The target is a pentacotripeptide-repeat region of PRORP domain-containing protein from Camellia sinensis.

Target sequence: MEEIGGCEPGLVEHSTIIDRLCKDKLVTEAFKLFSEMIGKANEAQAVVQLIIQRGVVPDVVTYNAVMDGYCLCGQVDEARKMFDVMVSRGCAPNVFAYNILINGYCKINNIDEPMNLFKEMSRKGLFPDTITYTALIGGLCQTRRPQDALLLLDEMRTYGQIPSLFTYSTLLDGLCNNQYLDEALALFEKLKQLN

Starting nanobody, numbered sequentially along the chain: EVQLVESGGGLVQAGGSLRLSCVASGIDVSEDVLAWYRQPPGNERDWVATINFVQTVYADSVKGRFTVSRDNAKNTLYLQMNSLEPEDTATYYCWDRDNFIWGQGTLVTVSS

The two are predicted to dock like this:
Amino acid sequence: MEEIGGCEPGLVEHSTIIDRLCKDKLVTEAFKLFSEMIGKANEAQAVVQLIIQRGVVPDVVTYNAVMDGYCLCGQVDEARKMFDVMVSRGCAPNVFAYNILINGYCKINNIDEPMNLFKEMSRKGLFPDTITYTALIGGLCQTRRPQDALLLLDEMRTYGQIPSLFTYSTLLDGLCNNQYLDEALALFEKLKQLN
Amino acid sequence: EVQLVESGGGLVQAGGSLRLSCVASGIDVSEDVLAWYRQPPGNERDWVATINFVQTVYADSVKGRFTVSRDNAKNTLYLQMNSLEPEDTATYYCWDRDNFIWGQGTLVTVSS
Repeated sequence: MEEIGGCEPGLVEHSTIIDRLCKDKLVTEAFKLFSEMIGKANEAQAVVQLIIQRGVVPDVVTYNAVMDGYCLCGQVDEARKMFDVMVSRGCAPNVFAYNILINGYCKINNIDEPMNLFKEMSRKGLFPDTITYTALIGGLCQTRRPQDALLLLDEMRTYGQIPSLFTYSTLLDGLCNNQYLDEALALFEKLKQLN
Repeated sequence: EVQLVESGGGLVQAGGSLRLSCVASGIDVSEDVLAWYRQPPGNERDWVATINFVQTVYADSVKGRFTVSRDNAKNTLYLQMNSLEPEDTATYYCWDRDNFIWGQGTLVTVSS
């Protein structure tokens, strides 16, 4: 989307476009478009409030789209703020919402907040999925903790989840890159037995 | 800092029972995902059981014989082991998933 006319669009002009998309039930597209045009932070809160003013109640899909947009722009802390807004408005986060934040923090080499979110998932009775574990395994490897990542692979099995090829590939790369070659060979031998 | 200290291991005859304790400090056992692992002599460490906020899950080899519980007042995780078999001989470890911390282990020997 481009600038309208010869002046810089403000919140009022963007609210007109967002309001029209909300009337057409294109709420996720509205958030995505606004995020791409403005790219930042404080205005996402205002967009949520505009949607509420129009009588549209944002759902988890709407919040997740905004959070994902922030993470793609490298603004993981703003995605976290939007997550907190979702909770404060009584919209319960789902596994996908947690996965967005966990992956976002892991990509900026922050493993502490993803581990806190992982613990919070468990407390809320949400079950981590293959995407959750794979992101955490990658994050642990990136912060030079591939042996801890092996323990999370183990945990996947305790819940009856089958690690994907991507999960194993991520872990093998992490072990090799961190000079844990014996562990990488042991894992590779186990993979050969599965095929 | 987080510490886990296991106790209660010893020598027991097949068919017997033992209760292992894992006393925690630096965490609240009611708030963490915790597990028991065991390492048989000369073998790799094997998963035994995990307790989270929803359920407790057990390895097939111990299901129905072992029970995990928490005592929040004592900040302690327990493993009640019944109908012990010689294959249960191992060093038993408590693990805090949320901090990746292990206890030092307690040896259980089951004689036939």

Every structure here, and every gain, loss or tie, is computed rather than measured.

The first design makes N52G in the binder's CDR2, where N52 hydrogen bonds to target Y159. By the model, it is less likely to bind than the starting sequence, which remains the baseline. G52 only grazes Y159, and the missing side-chain hydrogen bond is the probable cost.

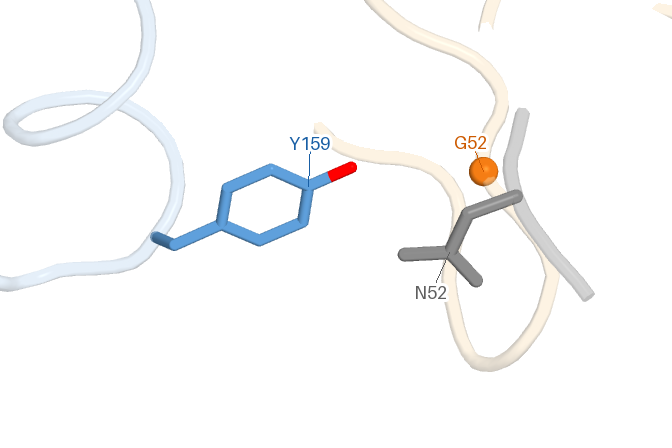
N52G beside target Y159, with the old side chain in gray, the new one in orange and target residues in blue. Here and below, any dashes link polar atoms that lie close in one sampled model; the discussion ignores those that don't recur across predictions.

T50R changes a CDR2 residue that makes only faint contact with target Y159. The model finds this design about as likely to bind as the baseline, so T50 stays. R50 lies against target E155 and Y159, forms a salt bridge with E155 and hydrogen bonds to T158. The added contacts do not explain the tie, though the cost of confining a long, charged side chain may offset them.

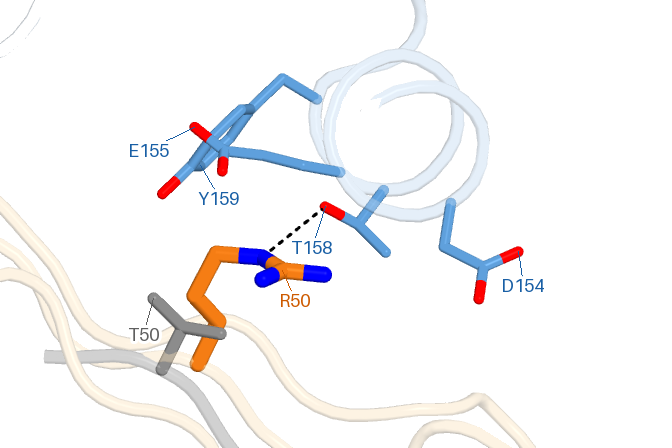
T50R with target D154, E155, T158 and Y159.

In CDR1, D32K reverses the charge of a residue that forms a salt bridge with target K119. The modelled likelihood of binding is essentially unchanged, and the substitution is not kept. K32 has no lasting target contact, and binder N52 loses its hydrogen bond to Y159. The salt bridge apparently contributes little.

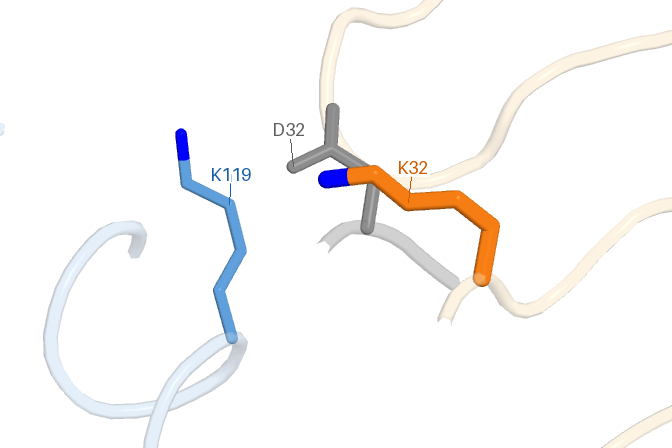
D32K near target K119.

W95M+F100M replaces two CDR3 aromatics: W95 rests on target L151, and F100 on target M115, D148 and L152. This design is far less likely to bind, by the model, and is dropped. M100 keeps the same partners, while M95 scarcely reaches L151. Flexible methionines may cover this largely nonpolar patch less well than broad rings, but the loss cannot be assigned to either substitution alone.

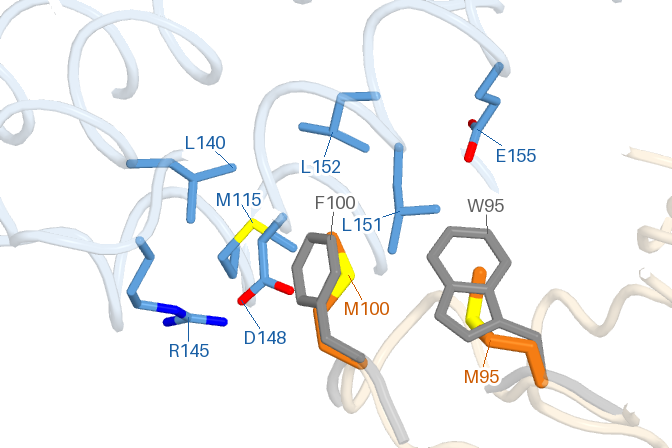
W95M+F100M among target M115, D148, L151 and L152.

R97H alters the CDR3 arginine that lies against target F118, L152 and E155 and forms a salt bridge with E155. Binding becomes much less likely in the model, and the baseline stands. The binder can no longer be placed reliably, so its new contacts are unknown. Histidine, shorter and mostly neutral, probably cannot replace the pairing with E155.

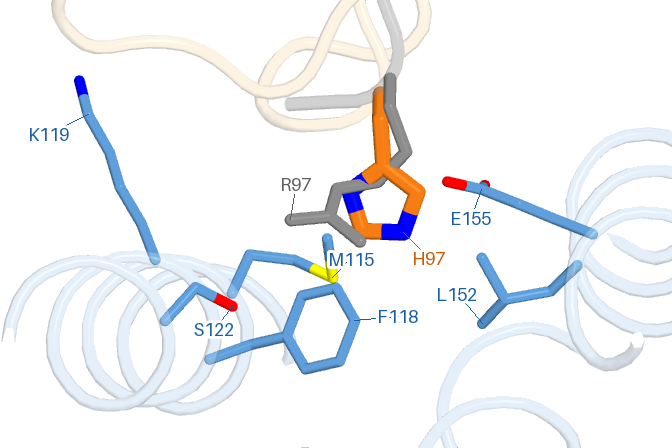
R97H with target F118, L152 and E155.

R97K keeps a positive charge at the same site beside target F118, L152 and E155. The model rates it far less likely to bind than the baseline, so R97 is retained. Again no trustworthy arrangement of the complex emerges. Charge alone seems insufficient: arginine's reach and flat guanidinium group may let it pack and pair with E155 in a way that lysine cannot.

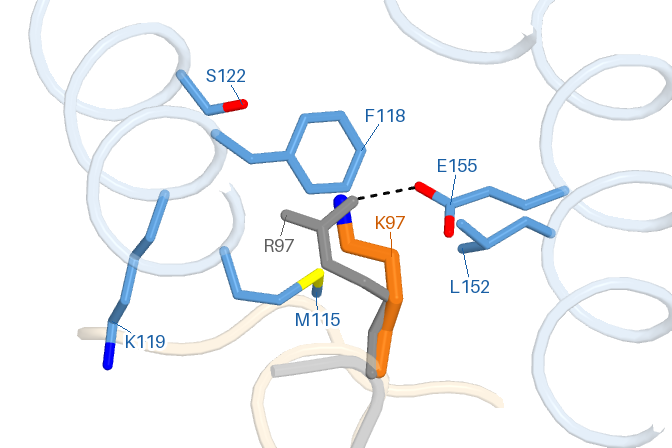
R97K near target F118, L152 and E155.

T50N puts an amide in place of the CDR2 threonine that skims target Y159. This design is more likely to bind, by the model, and becomes the baseline. N50 hydrogen bonds to target T158 and settles against Y159, while binder F100 gains contact with target L140. Arginine also reaches T158 and Y159 without benefit, so the advantage may lie in doing so with a compact, neutral side chain.

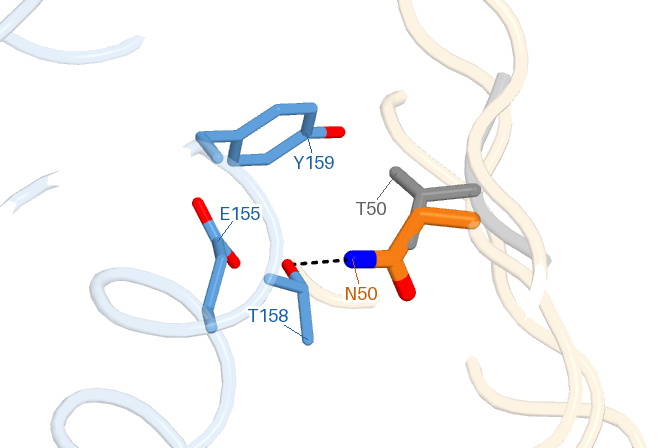
T50N beside target E155, T158 and Y159.

On the N50 baseline, R97G removes the CDR3 side chain that spans target F118, L152 and E155. The predicted chance of binding falls sharply, and the design is set aside. Its position on the target is uncertain. Glycine can supply neither the packing nor the salt bridge, and it may also loosen the loop.

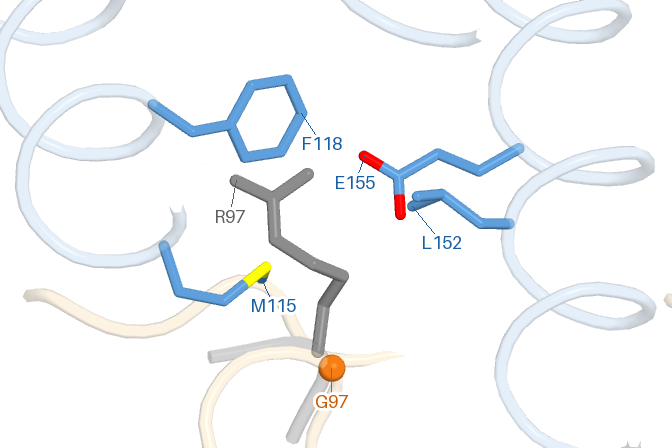
R97G with target M115, F118, L152 and E155.

W95M+R97N changes both the CDR3 ring on target L151 and the arginine paired with target E155. By the model, the pair leaves the nanobody far less likely to bind, and neither is adopted. There is no dependable structure from which to read contacts. Losing arginine could be enough, given the other substitutions at 97, so the effect of W95M remains unresolved.

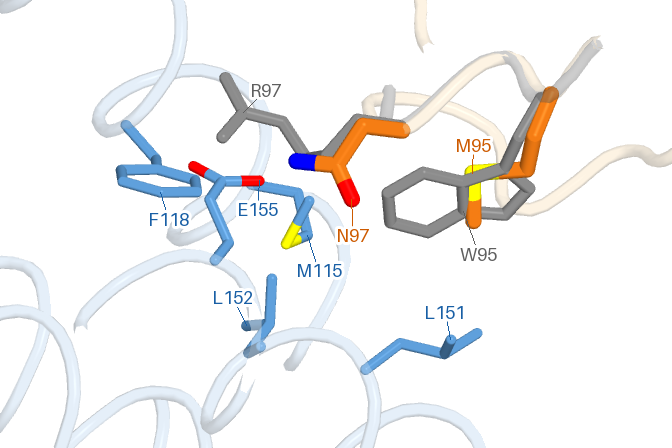
W95M+R97N laid onto the earlier design's pose, with target F118, L151, L152 and E155.

F100Y adds a hydroxyl to the CDR3 ring that now sits among target M115, L140, D148 and L152. The model makes this design much less likely to bind, and F100 stays. Y100 keeps M115 and D148 and touches L151, but leaves L140 and L152. Binder E31 also loses a backbone hydrogen bond to target K119. A polar hydroxyl plausibly fits poorly among the leucines and displaces the ring.

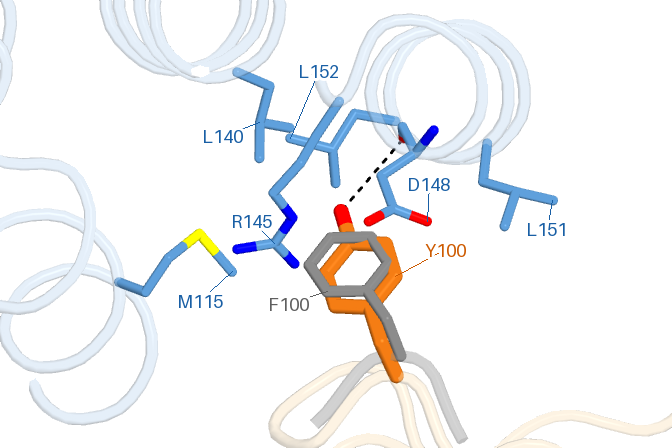
F100Y among target M115, L140, D148, L151 and L152.

D32N+V54T neutralizes the CDR1 partner of target K119 and adds polarity in CDR2, where V54 leans on target F127. Together they make binding more likely, by the model, and both enter the baseline. N32 holds K119 through a hydrogen bond instead of a salt bridge, while T54 only brushes target S122, G125 and F127. These contacts offer no clear reason for the gain, and neither substitution is tested alone.

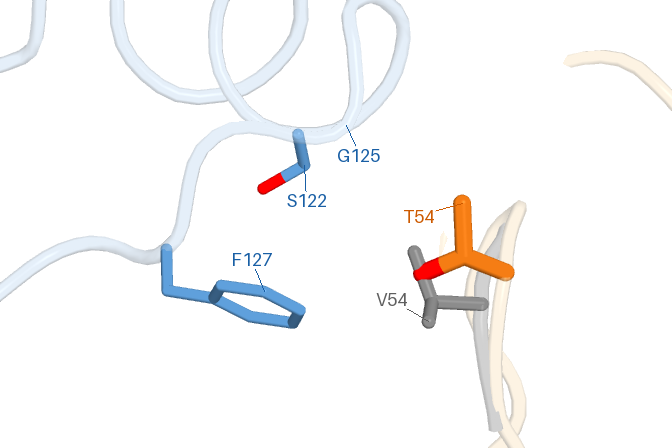
V54T with target S122, G125 and F127.

V33N replaces a CDR1 valine that has no consistent contact with the target. The result is more likely to bind in the model and is carried forward as the baseline. N33 hydrogen bonds to target S122, although binder E31 gives up its backbone hydrogen bond to target R123. Bringing an amide within reach of the serine appears to be worth that exchange.

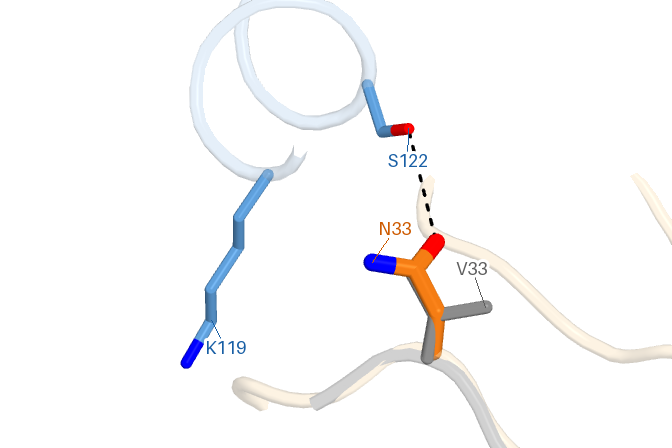
V33N near target K119 and S122.

N50D swaps an amide for a carboxylate at the CDR2 residue that hydrogen bonds to target T158 and rests on Y159. The model judges binding far less likely, so N50 remains. D50 still lies against Y159, but hydrogen bonds to it instead of T158. Binder R97 gains a hydrogen bond to target S122, while binder N33, Y37 and Q55 lose their contacts with target S122, D154 and Y159, respectively. Repulsion from nearby target E155 may drive this wider rearrangement.

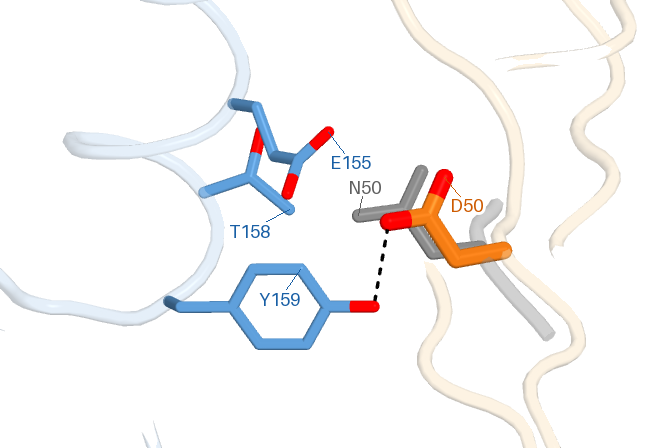
N50D beside target E155, T158 and Y159.

N52L places a nonpolar side chain where CDR2 hydrogen bonds to target Y159. Compared with the baseline, it is far less likely to bind, by the model, and is discarded. L52 presses against Y159 without a hydrogen bond. The bonds from binder N33 to target S122 and binder Y37 to target D154 disappear, as does contact between binder F53 and target K119. Taken with N52G, this suggests that the asparagine's hydrogen bond helps position the binder.

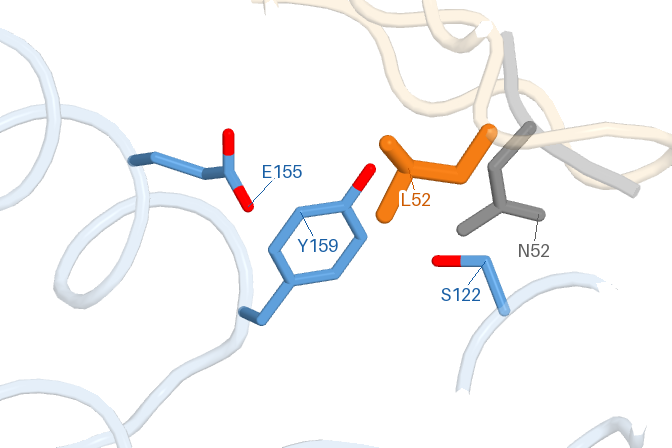
N52L with target S122, E155 and Y159.

N32E returns a negative charge to the CDR1 position that hydrogen bonds to target K119. Binding is about equally likely by the model, and the baseline keeps N32. E32 forms a salt bridge with K119. As with D32K, charge at this position seems to matter little, perhaps because water competes for the same groups.

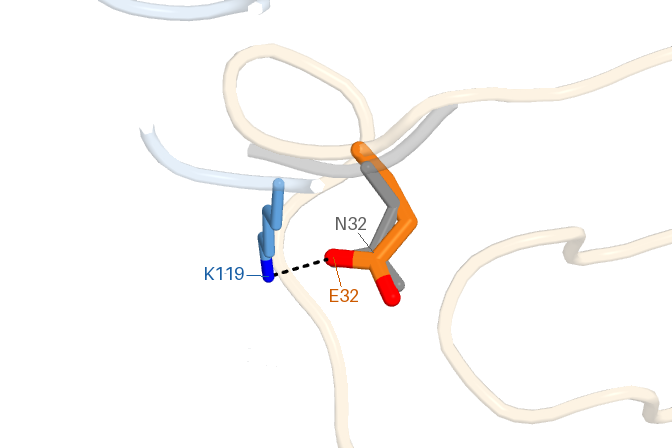
N32E beside target K119.

The best design overall carries D32N+V33N+T50N+V54T. By the model, it is far more likely to bind than the starting nanobody, and its interface is predicted with confidence.

Final sequence: EVQLVESGGGLVQAGGSLRLSCVASGIDVSENNLAWYRQPPGNERDWVANINFTQTVYADSVKGRFTVSRDNAKNTLYLQMNSLEPEDTATYYCWDRDNFIWGQGTLVTVSS

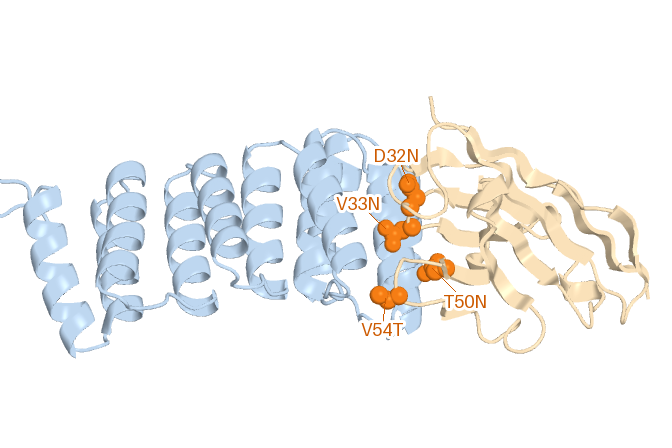
The whole final complex, with the target in pale blue, the binder in pale orange and the side chains that differ from the start as orange spheres.

For this target, the predictions favor a CDR3 with arginine at 97, lying on target F118 and L152 and pairing with E155, and phenylalanine at 100 against the nonpolar patch of M115, L140, L151 and L152. Binder W95 and framework W102 cover target L151, though their individual importance is untested. The same caution applies to the framework contacts of Y37, E44 and W47 with target D154, K190 and T158, respectively.

In the other loops, they favor small, neutral hydrogen-bonding side chains: asparagine at binder 33 for target S122, at 50 for T158 and at 52 for Y159. Binder E31 and F53 meet target R123, and binder Q55 and V57 add packing around Y159. Position 32 tolerates varied charge, and T54 is supported only together with N32. The predictions argue against replacing R97, even with lysine, and against a tyrosine at 100, methionines at both 95 and 100, an aspartate at 50 or the loss of the amide at 52. An added salt bridge is not in itself a sign of better predicted binding.